# AriR and a Nanobody: A Case Study in Helix Recognition

The target is the two-component-system connector protein AriR from Enterobacterales, and the binder is a nanobody.

Target, numbered sequentially from 1: MDSGEDDNEKILELIGSIARKLLSQKGIARKDDLINALEFLSKSTADPRVRENSIRAIQMLSDRIH

Starting nanobody, also numbered sequentially from 1: QVQLQESGGGLVQAGGSLRLSCAASRSISSFSTLNWYRQPPGMQRELVATILSTGFTMYADSVKGRFTISRDRARNTVYLQMNSLKPEDTGVYYCNARLRRRGSTEATDYWGQGTQVTVSS

Predicted starting complex, target first:
Amino acid sequence: MDSGEDDNEKILELIGSIARKLLSQKGIARKDDLINALEFLSKSTADPRVRENSIRAIQMLSDRIH
Amino acid sequence: QVQLQESGGGLVQAGGSLRLSCAASRSISSFSTLNWYRQPPGMQRELVATILSTGFTMYADSVKGRFTISRDRARNTVYLQMNSLKPEDTGVYYCNARLRRRGSTEATDYWGQGTQVTVSS
């Protein structure tokens, strides 16, 4: 069920790393900015794991909860 | 409705530089992202650079350190400075503007017609 906790940690780390870069350079890291950056990663990377994690991160940010 | 027009392509020797321009028919501040794609001969179109509405930039690994995306909001123009060009950079380069409405997962893409870049060895 929640057996993907290591995957979730990697996804949250990816979101956090992008948020830190946005905050350090522009002072604001809105949800839409994170989604746009993650979309770039998903479309530009040759690494299937980065692509999958980026897509999952977008889904996590887009979900409003159960 | 939204028109994008690329220019600045051409034939250049390896190691050379080119600057591509993309003029938009409406304010570039209205878009979520501005992007450059390229399509090498016989290959799929690939995303190479983006500039977010905040000015934050990202690049594909294959061009990082050599290409720079920038914008001029007063001229409604986005640029791609391409340095240290290689034959592998040959292709048709497309300007793309992406609009995502707030709170939506859907986005609209607007495309230019493309400009040819040929890098000879």

Every structure and every binding effect described here is computed, not measured, and should be read as a prediction.

## 1. Variant L52I

The first swap is L52I, in CDR2, the binder's second recognition loop. In the parent, which here is the starting nanobody, L52 rests against the target's N36, a helix residue.

The predicted effect of L52I is unfavorable for binding, so the parent stays in place. I52 now lies against the target's D33 instead of N36. Two binder arginines gain contacts, R98 with E39 and R100 with I35, but these do not make up the difference. A likely reason is that a purely hydrophobic side chain gains little from a charged neighbor such as D33.

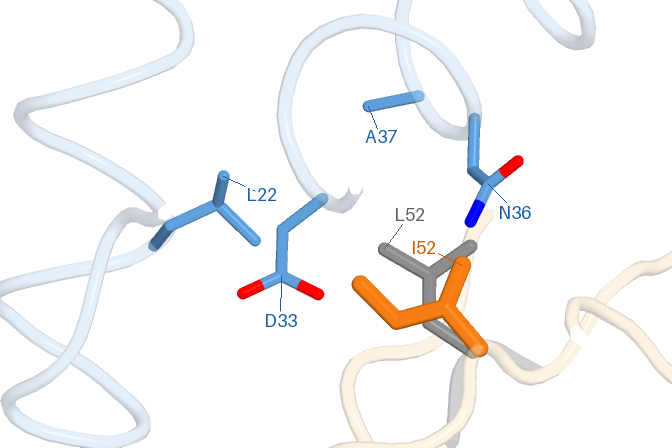
Close-up of L52I near target residues L22, D33, N36 and A37, with the old side chain in gray, the new one in orange and the target's residues in blue. The close-ups each come from a single predicted structure, whose polar contacts are dashed; some don't hold up in repeat predictions, and the text doesn't count them.

## 2. Variant R98G

The next swap, R98G, is in CDR3, the third loop. The parent's R98 forms a salt bridge with the target's E39, although it also sits near K43, which carries the same positive charge.

The sequence containing R98G is predicted to bind the target far more loosely, and the parent is kept. The model does not place G98 with confidence, so its new surroundings cannot be read. Even so, glycine has no side chain with which to answer the negative charge of E39, and that loss probably outweighs any relief from the nearby lysine.

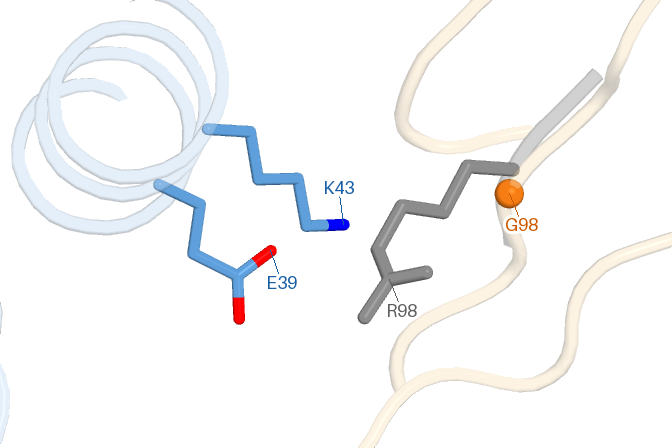
Close-up of R98G beside target residues E39 and K43.

## 3. Variant F56L

F56L returns to CDR2. In the parent, F56 covers three target residues, K21, L22 and Q25, making it one of the broader contacts in the interface.

With this swap, the binder's hold on the target is predicted to be looser, and the parent remains. The position of L56 is uncertain in the model, so no replacement contacts can be named. Leucine is also hydrophobic, but it is smaller and lacks an aromatic ring. It may therefore cover this mixed patch less well.

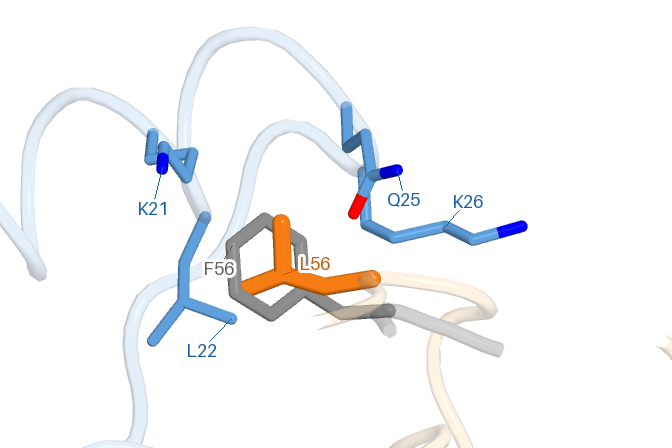
Close-up of F56L near target residues K21, L22, Q25 and K26.

## 4. Variant T50W

T50W replaces a small CDR2 residue with the largest natural side chain. The parent's T50 touches the target's F40.

The predicted effect of T50W is strongly unfavorable for binding, and the parent carries on. Where W50 ends up is not settled by the model. Tryptophan and phenylalanine are often good partners, so aromatic character alone does not suggest a problem. Size is the likelier one: a contact made by a small threonine may leave no room for so large a side chain.

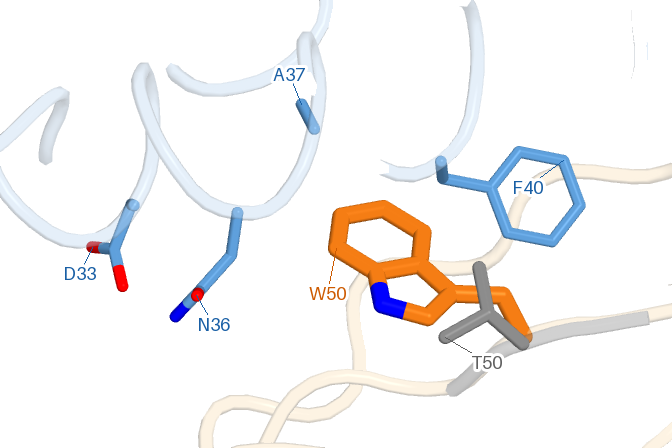
Close-up of T50W near target residues D33, N36, A37 and F40.

## 5. Variant T33S/T54V

Two swaps come together here: T33S in CDR1, the first loop, and T54V in CDR2. In the parent, T33 packs against the target's N36 and T54 against its K26.

The sequence containing T33S/T54V is predicted to bind the target with about the same tightness, so the parent is retained. S33 no longer keeps a steady contact with the target, while V54 holds on to K26 and adds D33. The binder's R100 also reaches I35. Losses and gains may roughly cancel, but the pair cannot show what either swap does alone.

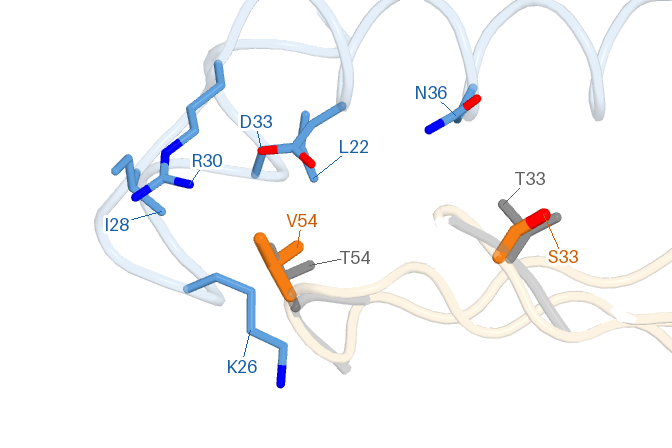
Close-up of T33S and T54V near target residues L22, K26, I28, R30, D33 and N36.

## 6. Variant L52F/R100L

This variant joins L52F in CDR2 with R100L in CDR3. The parent's L52 packs on the target's N36. Its R100 does two jobs, hydrogen bonding to N36 and forming a salt bridge with E39.

The binder's hold on the target is predicted to be looser, and the parent is unchanged. F52 actually gains contacts, touching D33, N36 and A37, whereas L100 only grazes N36. Leucine cannot form a salt bridge, so the lost charge pairing with E39 probably contributes, though the two swaps were not tested apart.

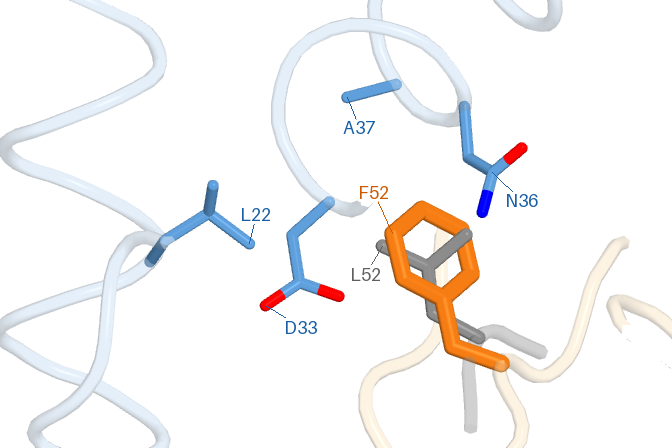
Close-up of L52F near target residues L22, D33, N36 and A37.

## 7. Variant L52I/T54N

L52I appears again, now alongside T54N, also in CDR2. In the parent, L52 meets the target's N36 and T54 meets K26.

The predicted effect of L52I/T54N is favorable for binding, and this variant becomes the new parent. I52 now packs on both N36 and A37, while N54 contacts D33 and forms a hydrogen bond with it. Elsewhere on the binder, R98 packs on E39 and R102 on D32. Since L52I was unfavorable alone, its value seems to depend on its neighbor; a polar asparagine plausibly suits the charged D33 better than isoleucine does.

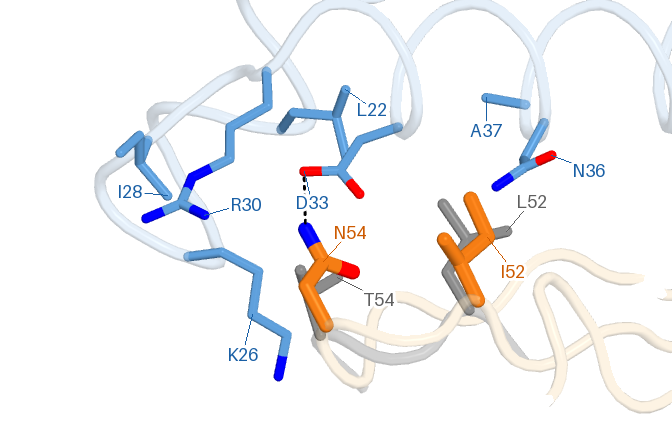
Close-up of L52I and T54N near target residues L22, K26, I28, R30, D33, N36 and A37.

## 8. Variant M58L

M58L exchanges one hydrophobic CDR2 side chain for another. The parent's M58 packs against the target's A37 and F40.

The sequence containing M58L is predicted to bind the target more loosely, so the parent stands. L58 keeps both of those contacts. The visible change is at the binder's I52, which leaves A37 and touches D33. The contacts at position 58 do not explain the result; a subtle difference in how the two shapes fit is possible, but it cannot be seen here.

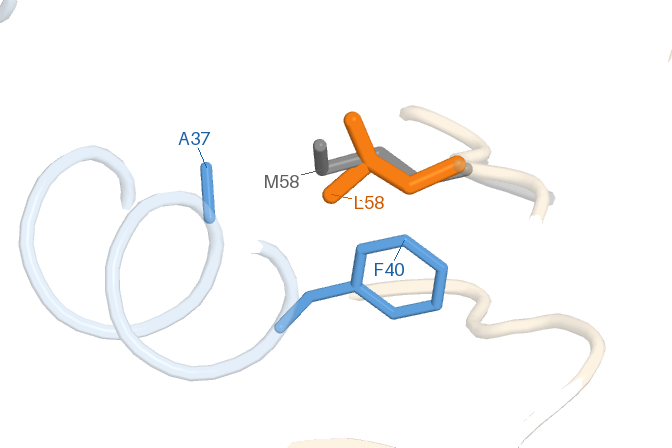
Close-up of M58L beside target residues A37 and F40.

## 9. Variant S32L/R98I

Here S32L in CDR1 is combined with R98I in CDR3. The parent's S32 makes only slight contact with the target's N36. Its R98 packs on E39 and forms a salt bridge with it, close to the like-charged K43.

The binder's hold on the target is predicted to be far looser, and the parent is kept. Neither L32 nor I98 has a dependable position in the model. Isoleucine cannot replace arginine's positive charge opposite E39, which is a likely part of the cost, but S32L may contribute too.

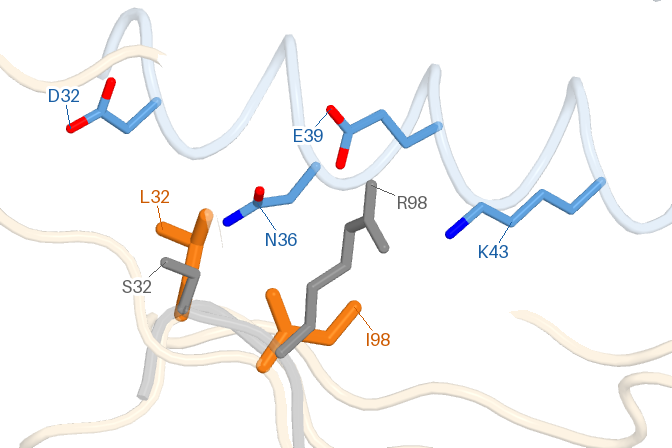
Close-up of S32L and R98I near target residues D32, N36, E39 and K43.

## 10. Variant R102Y

R102Y swaps a charged CDR3 side chain for an aromatic one with a polar hydroxyl. In the parent, R102 packs against the target's D32.

The predicted effect of R102Y is roughly neutral for binding, and the parent does not change. Y102 still packs on D32. The binder's I52 again moves from A37 to D33, so that shift need not be costly in itself. Tyrosine's size and polarity may be enough to offset the loss of arginine's charge.

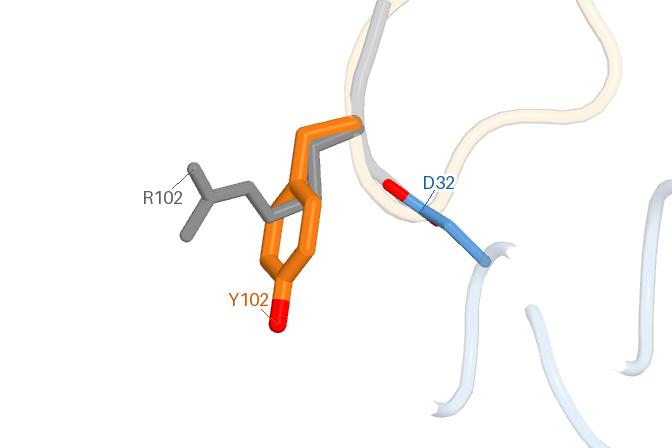
Close-up of R102Y beside target residue D32.

## 11. Variant S32A/R102I

S32A in CDR1 now accompanies R102I in CDR3. The parent's S32 lightly touches the target's N36, and its R102 packs on D32.

The sequence containing S32A/R102I is predicted to bind the target more loosely, leaving the parent in place. The backbone of A32 forms a hydrogen bond to N36, yet I102 has no steady contact with the target. I52 also trades A37 for D33. Isoleucine offers the acidic D32 neither charge nor polarity, a plausible source of the loss, although the swaps remain unseparated.

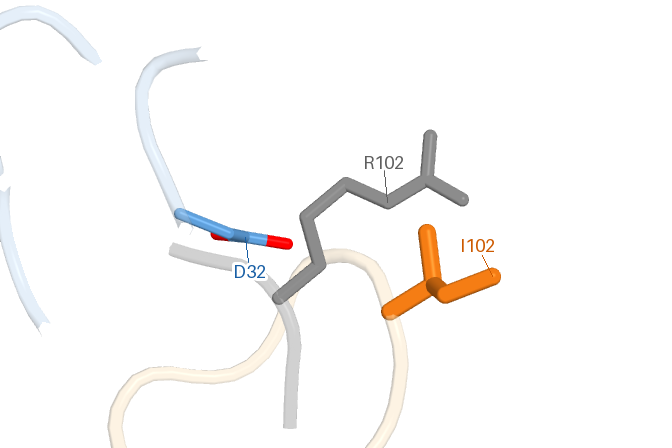
Close-up of R102I beside target residue D32.

## 12. Variant R98F

R98F puts an aromatic ring at the CDR3 position where the parent's R98 both packs on the target's E39 and forms a salt bridge with it, with K43 nearby.

The binder's hold on the target is predicted to be looser, and the parent continues. F98 still packs on E39, but the salt bridge is gone. The binder's R102 also loses D32, and I52 moves from A37 to D33. Contact with E39 is evidently not the same as pairing with its charge, and the missing charge is the likeliest reason.

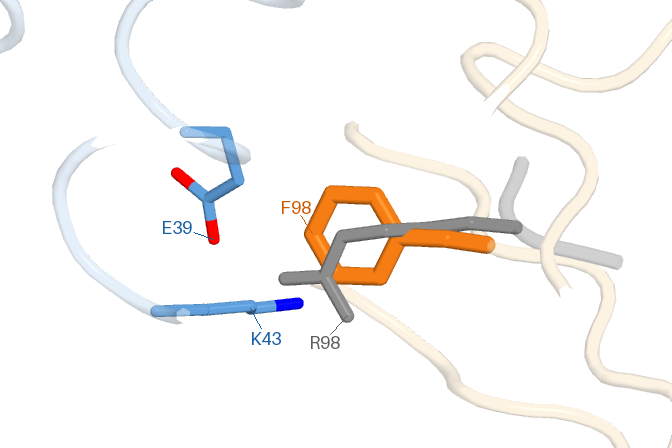
Close-up of R98F beside target residues E39 and K43.

## 13. Variant Y59F

Y59F removes a single hydroxyl group from a residue in CDR2. The parent's Y59 sits at the edge of the interface, only just meeting the target's F40.

The predicted effect of Y59F is favorable for binding, and the variant becomes the parent. F59 meets F40 just as lightly as before, so the contacts do not account for the gain. Losing a polar group near a hydrophobic residue may help, but that is only a suggestion.

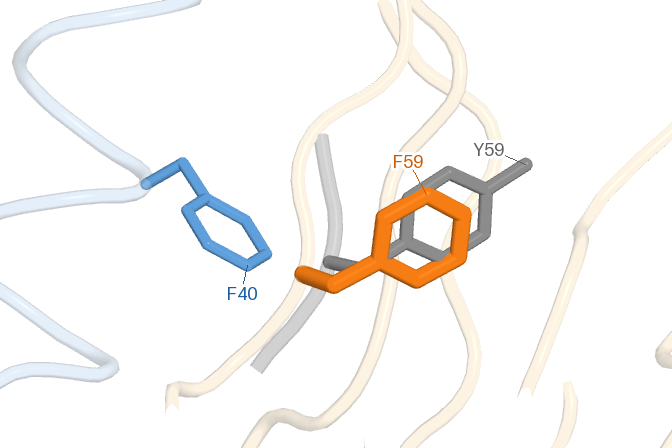
Close-up of Y59F beside target residue F40.

## 14. Variant R98L

R98L tests a hydrophobic, uncharged side chain at this CDR3 position. The parent's R98 holds its salt bridge with the target's E39, with K43 still close.

The sequence containing R98L is predicted to bind the target far more loosely, and the parent is retained. L98 has only a marginal contact with E39. As with the other uncharged residues placed here, the likely cost is the lost pairing of opposite charges.

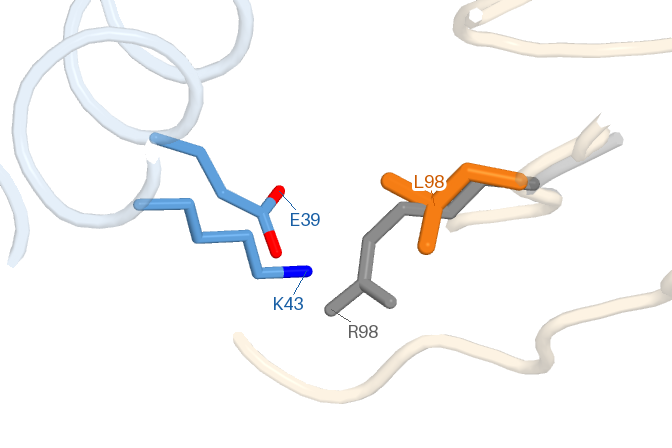
Close-up of R98L beside target residues E39 and K43.

## 15. Variant T33I/R100H

T33I in CDR1 is paired with R100H in CDR3. In the parent, T33 packs on the target's N36, while R100 packs on I35, hydrogen bonds to N36 and forms a salt bridge with E39.

The binder's hold on the target is predicted to be far looser, so the parent stays. The model gives no reliable placement for I33 or H100. Histidine is smaller than arginine and usually carries less positive charge, which may weaken the link to E39. The bulkier I33 could matter as well.

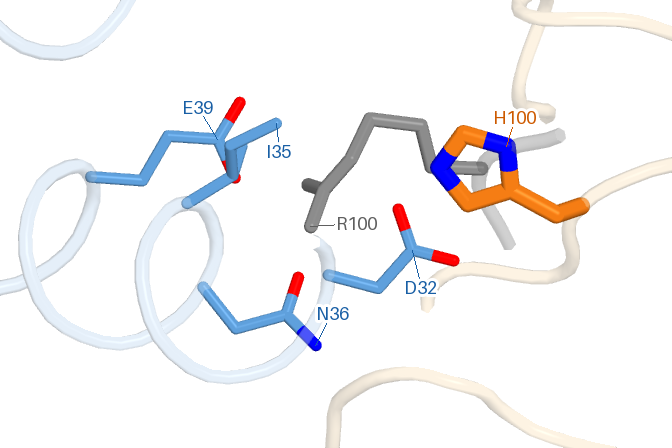
Close-up of R100H, laid onto the earlier design's pose, near target residues D32, I35, N36 and E39.

## 16. Variant R102S

R102S replaces a long, charged CDR3 side chain with a short polar one. In the current parent, R102 has only a slight contact with the target's D32.

The predicted effect of R102S is favorable for binding, and this variant becomes the new parent. S102 forms a hydrogen bond to D32. A small polar group may suit this spot better than a long arginine that was making little use of its charge.

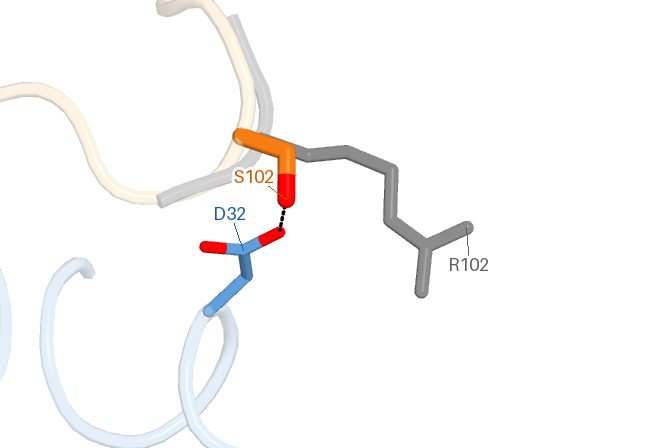
Close-up of R102S beside target residue D32.

## 17. Variant S30R

S30R adds a positive charge in CDR1. The parent's S30 has no steady contact with the target.

The sequence containing S30R is predicted to bind the target with about the same tightness, and the parent is unchanged. R30 finds no steady partner either. A charge that meets nothing on the target has little evident means of helping.

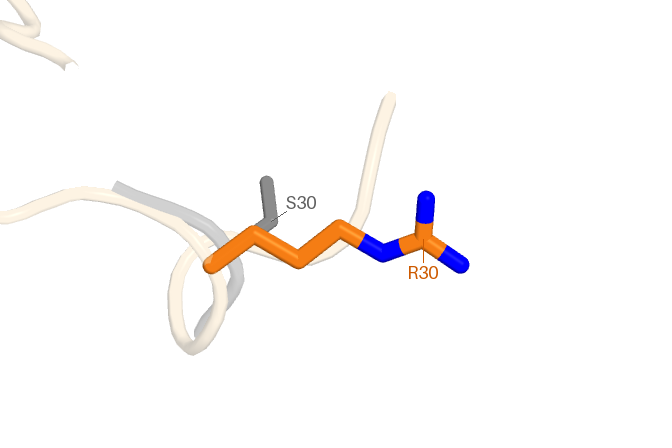
Close-up of S30R, where no target residue is close enough to be drawn.

## 18. Variant N54T

N54T puts threonine back at a CDR2 position changed earlier. The parent's N54 packs on the target's D33 and hydrogen bonds to it.

The binder's hold on the target is predicted to be looser, and the parent is kept. T54 packs on K26 instead, and the hydrogen bond to D33 is lost. That loss is the likely reason, and it supports asparagine's usefulness here when I52 is its neighbor.

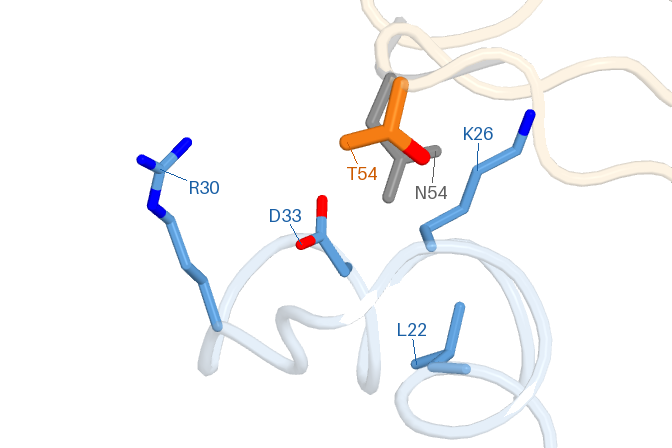
Close-up of N54T near target residues L22, K26, R30 and D33.

## The overall best design

The best design carries L52I, T54N, Y59F and R102S. It is predicted to bind far better than the starting nanobody, with moderate confidence in the modelled interface.

Final nanobody: QVQLQESGGGLVQAGGSLRLSCAASRSISSFSTLNWYRQPPGMQRELVATIISNGFTMFADSVKGRFTISRDRARNTVYLQMNSLKPEDTGVYYCNARLRRSGSTEATDYWGQGTQVTVSS

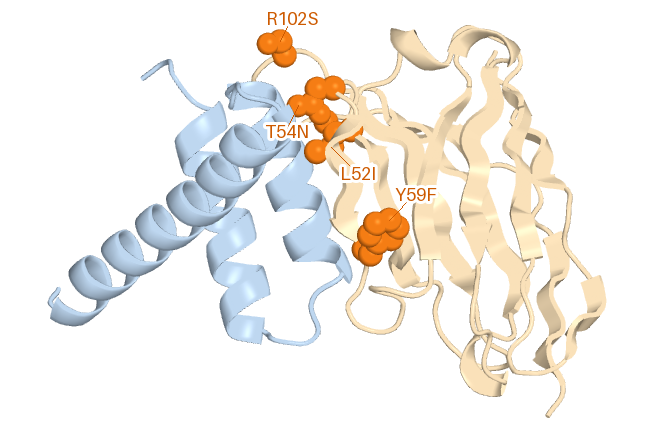
The whole final complex, with the target in pale blue, the binder in pale orange and the side chains that differ from the start shown as orange spheres.

## What this target wants from a binder

The predictions favor a binder that matches charge and polarity along AriR's helices while keeping its hydrophobic contacts well fitted. The clearest lesson is at binder position 98: arginine faces the target's E39, and glycine, leucine and phenylalanine are each predicted to be worse there, despite the nearby K43. Arginine at 100 also looks worth keeping for its contacts with I35 and N36, though its replacements were tried only alongside other swaps.

In CDR2, phenylalanine at 56 is favored over leucine against K21, L22 and Q25, and methionine at 58 over leucine against A37 and F40. Position 50, facing F40, favors a small threonine over tryptophan. Asparagine at 54 suits D33, at least beside I52; isoleucine at 52 is favorable only in that company. Phenylalanine at 59 is favored over tyrosine, for reasons the contacts leave open.

At 102, facing D32, a small polar serine is favored. Tyrosine is about as good as arginine, while isoleucine did poorly in a paired variant. The main things to avoid are uncharged residues opposite E39, excess bulk near F40, and the assumption that keeping a contact means keeping its strength.